Substitutions in an antibody Fv against a stress-response A/B barrel protein

The target was a stress-response A/B barrel domain-containing protein from Actinomycetes: MLEHYVLFAAAEGRDADLETALAEFTDAIAGDCAALHEISWGRNINPSGLQRGFGHGCLARLDDDGLSQYWDHPAHQRLLGQLDELCSERFAMDHHSGIATAATNLETPTTRSTR

The starting Fv, with its heavy chain (HC) and light chain (LC) each numbered sequentially: VH: EVQLVESGGGLVQPGGSLRLSCAASGFIFSYFWMNWVRQAPGKGLEWVGEIRLSKYGGTTHYAESVKGRFTISRDDSKNSLYLQMNSLKTEDTAVYYCARTMFGRISGDDGDRVLDPWGQGTTVTVSS VL: DIVMTQTPLSLSVTPGQPASISCKSSQSVVSSNGDNLLNWVLQKPGQSPQRLIYEASNRFSGVPDRFSGSGSGTDFTLKISRVEAEDVGVYYCMQSYGLITFGQGTKLEIK

All structures and binding effects described here were predicted by computation, and none was measured in an experiment.

In round 1, HC Met102Gln was predicted to be strongly affinity-lowering. This CDR-H3 methionine had rested against Gln77, in a target helix, and the variant could not be placed reliably on the target. Glutamine is similar in length but more polar, which suggested that the contact needed a nonpolar side chain. The starting design remained the template, the best design so far and the basis for the next substitution.

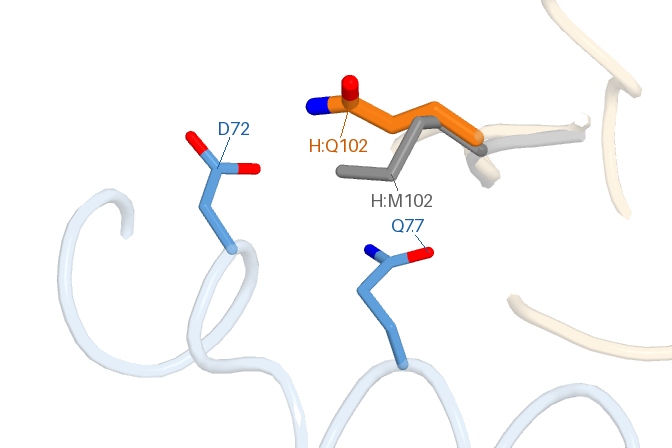
HC Met102Gln overlaid on the template's pose near target Asp72 and Gln77, with the old side chain gray, the new one orange and target residues blue. The close-ups each come from a single predicted structure, whose polar contacts are dashed; the text goes by what most predictions agree on, which may be fewer bonds.

Round 2 evaluated HC Arg105Phe, and the computed call was highly unfavorable. The CDR-H3 arginine had lain against target Trp71 and formed a salt bridge with target Asp72. Phenylalanine offers a flat packing surface but neither charge nor hydrogen bonds, a plausible cost, although the variant gave no dependable structure to check.

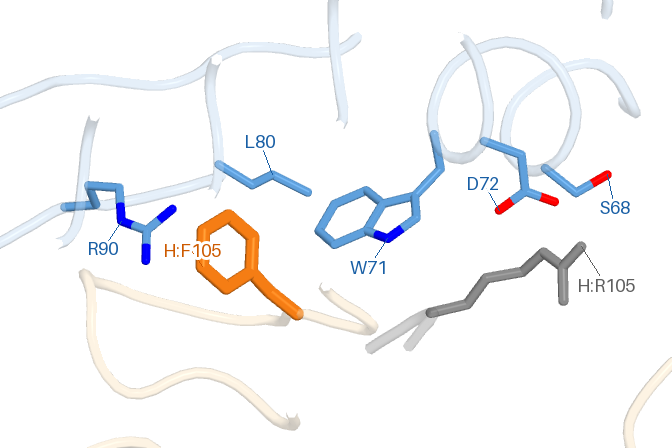
HC Arg105Phe overlaid on the template's pose, with target Ser68, Trp71 and Asp72.

The round 3 variant, HC Phe32Tyr + HC Asp110Arg, was expected to bind far worse. HC Phe32, in CDR-H1, had packed against target Pro74 and Gln77, while HC Asp110, in CDR-H3, had grazed target Arg90. The new binding geometry was uncertain. The added hydroxyl may have crowded the helix, or the new arginine may have repelled Arg90, but the two effects could not be separated.

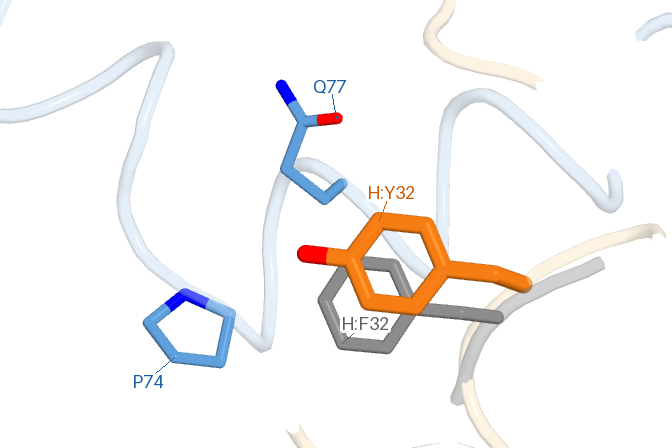
HC Phe32Tyr beside target Pro74 and Gln77.

The outcome of HC Ile106Gly in round 4 was a large predicted stabilization of the complex. The CDR-H3 isoleucine had packed against target Trp71, which the glycine only brushed. Less contact does not itself explain a gain, but glycine may have relieved crowding or let the loop adopt a more comfortable backbone shape. This variant became the template.

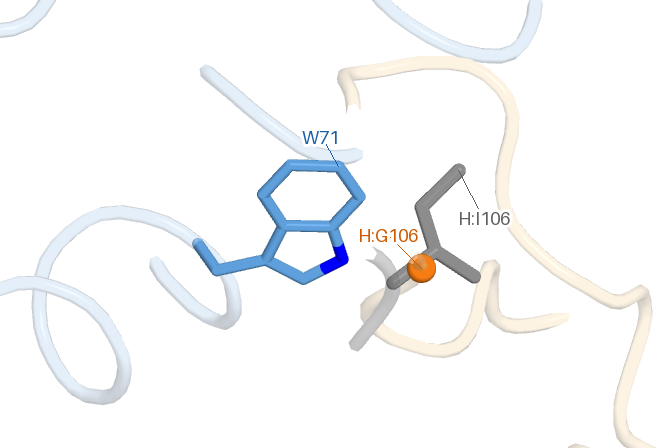
HC Ile106Gly beside target Trp71.

Round 5 introduced HC Gly104Trp, and the result was a steep decline in modelled binding. The glycine had made glancing contact with target Trp71, and no trustworthy placement emerged for the variant. Probably this part of CDR-H3 lacked room for an indole ring or depended on glycine's backbone freedom.

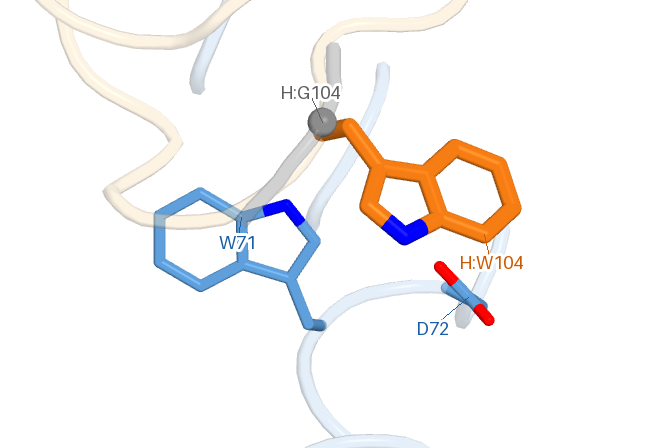
HC Gly104Trp overlaid on the template's pose, with target Trp71 and Asp72.

Once HC Met102Gln was made in round 6, now alongside HC Gly106, the predicted interaction was severely undermined. Where methionine had packed against target Gln77, glutamine hardly reached it, and the binder shifted on the target. The same penalty in two backgrounds strengthened the inference that a polar amide could not replace the thioether here.

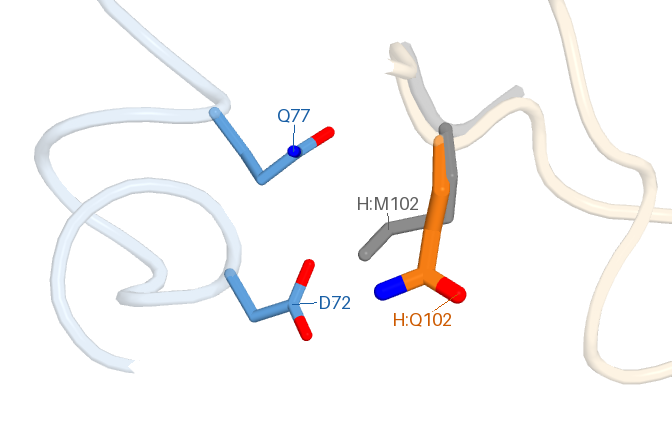
HC Met102Gln beside target Asp72 and Gln77.

In round 7, HC Gly106Ile + LC Tyr97Leu was classed by the prediction as strongly affinity-lowering. The restored isoleucine only skimmed target Trp71, as glycine had, and HC Phe103 lost its backbone hydrogen bond to that tryptophan. LC position 97, in CDR-L3, had no consistent target contact with either side chain. Round 4 made the isoleucine the likelier cause, though an indirect LC effect remained possible.

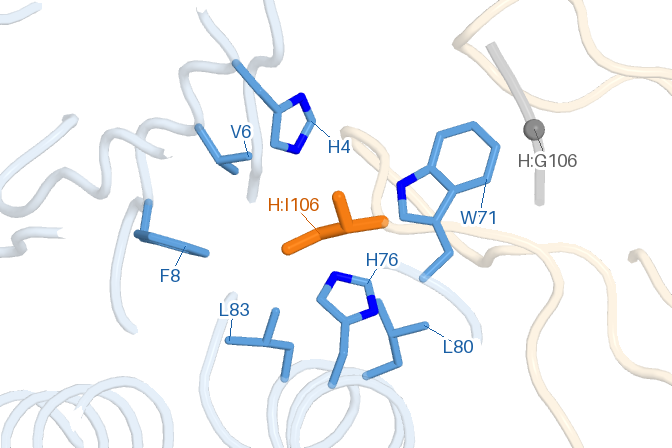
HC Gly106Ile, with the template overlaid on the new pose, among target residues including Trp71, His76 and Leu80.

Round 8 assessed HC Tyr31Met, and the predicted effect on binding was very unfavorable. The CDR-H1 tyrosine had covered target Pro74 and Arg78, about one helical turn apart, and the variant had no well-defined binding mode. A broad, rigid ring probably spanned those residues better than a flexible chain could.

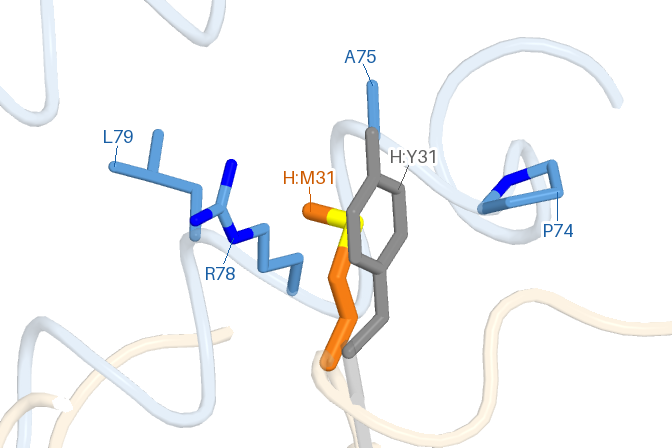
HC Tyr31Met overlaid on the template's pose, with target Pro74 and Arg78.

The HC Asp109Ile variant of round 9 was expected to bind better, and it became the template. The CDR-H3 aspartate had made only slight contact with Arg90, on a target strand, whereas isoleucine packed against it. Elsewhere, HC Leu53 lost its packing with target Gln82. An acid near an arginine is not automatically useful: without a steady salt bridge, the carboxylate may have paid a cost in shedding water for little return.

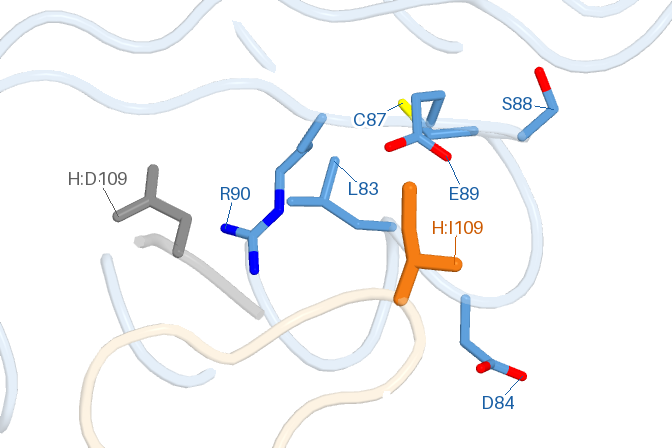
HC Asp109Ile, with the template overlaid on the new pose, near target Asp84, Glu89 and Arg90.

In round 10, the computed outcome of HC Lys55Val + HC Phe103Tyr was a more stable complex. The CDR-H2 lysine had formed a salt bridge with target Glu24 but also sat near the like charge of target Arg78; valine made no lasting contact. HC Tyr103 kept the backbone hydrogen bonds to target Trp71 and Gln77 and the packing against Leu80 and Gly81, and added a hydrogen bond to Asp84.

Nearby, HC Trp33 exchanged a hydrogen bond to the backbone of target Gly81 for one to target Glu85, against which both it and HC Arg52 now packed. The new hydroxyl, the relief of repulsion or both could have produced the gain. Both substitutions entered the template.

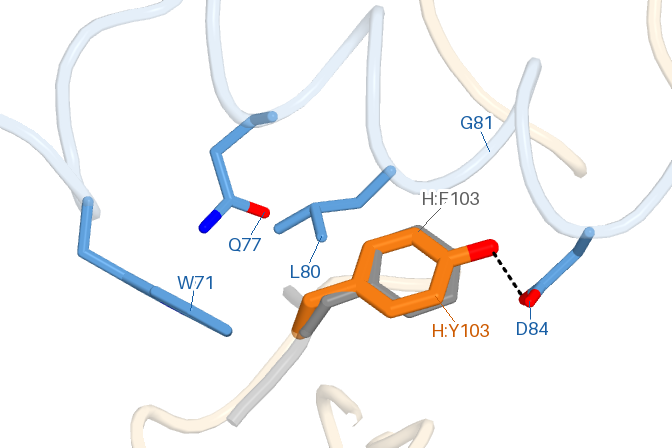
HC Phe103Tyr with target Trp71, Gln77, Leu80, Gly81 and Asp84.

Round 11 brought HC Leu53Asn + HC Asp110Trp, and predicted binding declined sharply. The CDR-H2 leucine had packed against target Gln82 and Glu85, with a backbone hydrogen bond to the latter, and HC Asp110 by now formed a salt bridge with target Arg90. The variant could not be positioned with confidence. Losing either the nonpolar packing or the charge pair could have been responsible.

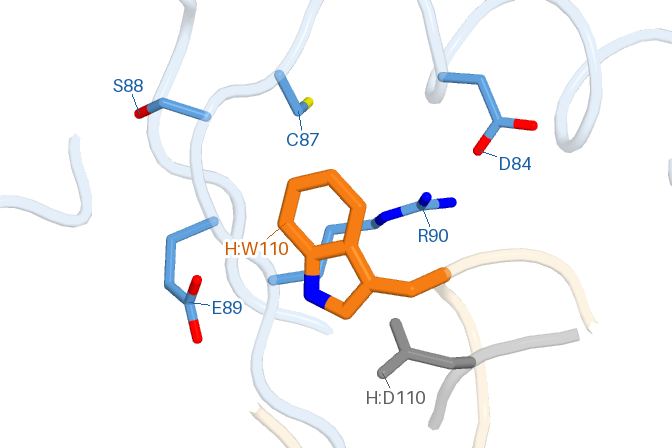
HC Asp110Trp near target Asp84, Glu89 and Arg90.

Once HC Ile109Gln was made in round 12, the modelled interaction was preserved at about the template's level. Isoleucine at this stage lay against target Ala92, and glutamine did the same. Since a polar, neutral residue served about as well, the gain in round 9 may have owed more to removing the charge than to adding hydrophobicity. The template kept isoleucine.

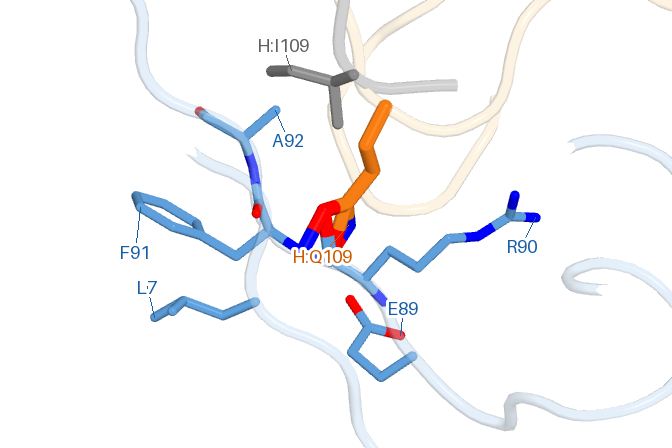
HC Ile109Gln near target Arg90, Phe91 and Ala92.

In round 13, HC Tyr103Leu was predicted to lower affinity greatly. Leucine retained the backbone hydrogen bond to target Gln77 and the packing against Leu80, but lost the bonds to Trp71 and Asp84 and the contact with Gly81. The binder shifted, and HC Trp33 and HC Arg52 let go of target Glu85. New contacts, including a salt bridge from HC Arg52 to target Asp84, did not compensate. The aromatic ring appeared to help seat the whole interface.

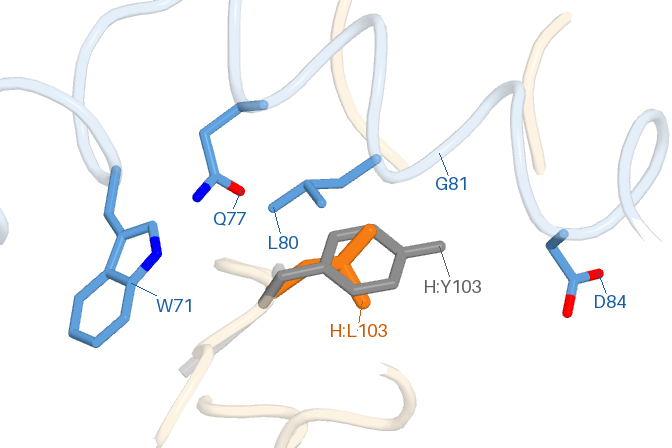
HC Tyr103Leu with target Trp71, Gln77, Leu80, Gly81 and Asp84.

Round 14 evaluated HC Gly104Ile, and the computed verdict was unfavorable. Like glycine, isoleucine scarcely met target Trp71, while neighboring HC Arg105 switched from packing against target Ser68 to hydrogen bonding with it. These contacts did not clearly explain the loss. Together with round 5, it suggested that the loop preferred a small, flexible residue here.

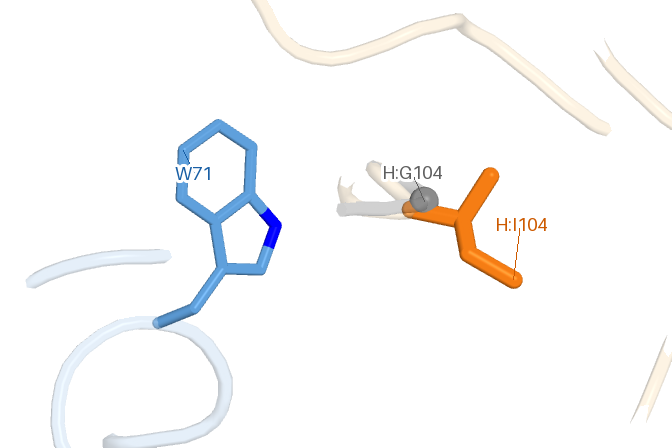
HC Gly104Ile beside target Trp71.

The round 15 variant, HC Ile109Thr + LC Ser32Tyr, was expected to bind about as well as the template. Threonine kept the contact with target Ala92 and added packing against Val6 and a backbone hydrogen bond to Arg90. In CDR-L1, tyrosine replaced the serine's hydrogen bond to target Glu89 with packing against target Phe54 and Glu89. The substitutions may have offset each other or both been neutral, and neither was carried forward.

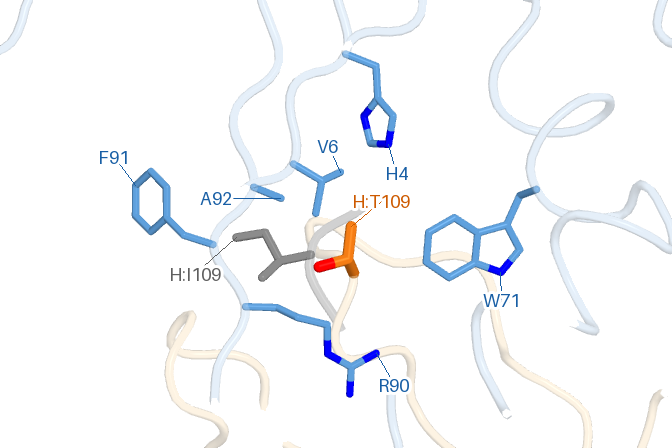
HC Ile109Thr near target Val6, Arg90 and Ala92.

The outcome of HC Met102Pro in round 16 was a large predicted destabilization of the complex. Methionine had supplied packing against target Gln77, and no reliable arrangement was found without it. Proline is nonpolar but short, and it restricts the backbone, so this position probably needed reach and flexibility as well.

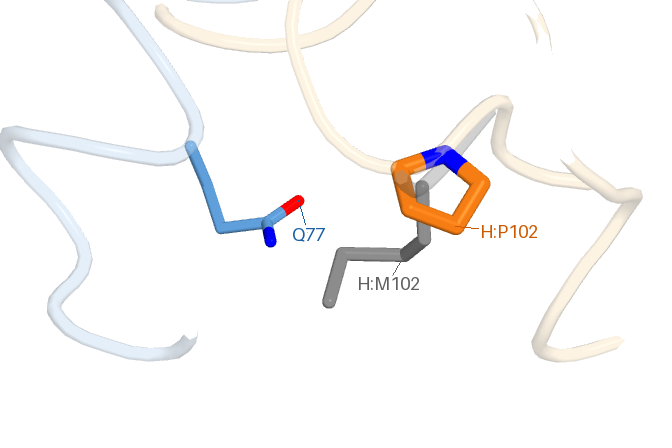
HC Met102Pro overlaid on the template's pose, with target Gln77.

Round 17 introduced HC Tyr31Ala, and computed binding fell steeply. Alanine still touched target Arg78 but no longer reached Pro74. With methionine also having fared poorly, the likely requirement was a ring broad enough to cover both.

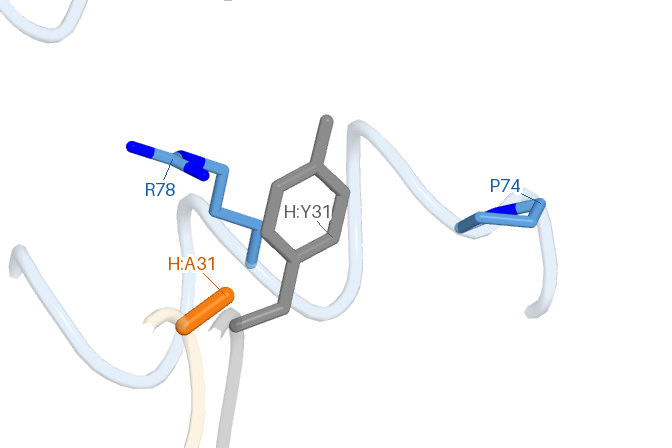
HC Tyr31Ala beside target Pro74 and Arg78.

The best design overall was the template from round 10, carrying HC Lys55Val + HC Phe103Tyr + HC Ile106Gly + HC Asp109Ile, and it was predicted to bind far better than the start. Its sequence was: VH: EVQLVESGGGLVQPGGSLRLSCAASGFIFSYFWMNWVRQAPGKGLEWVGEIRLSVYGGTTHYAESVKGRFTISRDDSKNSLYLQMNSLKTEDTAVYYCARTMYGRGSGIDGDRVLDPWGQGTTVTVSS VL: DIVMTQTPLSLSVTPGQPASISCKSSQSVVSSNGDNLLNWVLQKPGQSPQRLIYEASNRFSGVPDRFSGSGSGTDFTLKISRVEAEDVGVYYCMQSYGLITFGQGTKLEIK

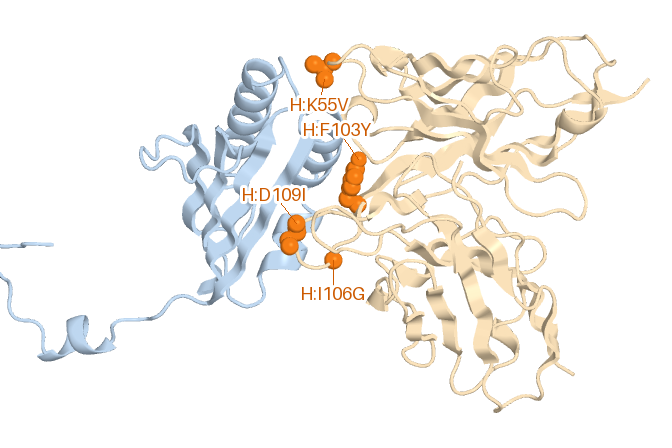
The final complex, with the target pale blue, the binder pale orange and the side chains that differ from the start as orange spheres.

The predictions favored a binder that covered the target's largely helical surface from Trp71 to Leu86. That meant an aromatic ring at HC 31 over target Pro74 and Arg78, a long nonpolar methionine at HC 102 against Gln77, and arginine at HC 105 alongside Trp71. HC 103 was best kept aromatic over target Leu80 and Gly81, with tyrosine also reaching Asp84. Glycine was preferred at HC 104 and HC 106, and an uncharged residue at HC 109 beside the target strand. HC Phe32, HC Leu53 and the salt bridge from HC Asp110 to target Arg90 looked worth keeping, though they were changed only in paired substitutions. HC Trp33, Arg52, Tyr56 and Arg113 between them engaged target Gln82, Asp84 and Glu85, but went untested. The predictions argued against bulk at the two glycines, glutamine or proline at HC 102, phenylalanine at HC 105, and removing the ring at HC 31 or HC 103.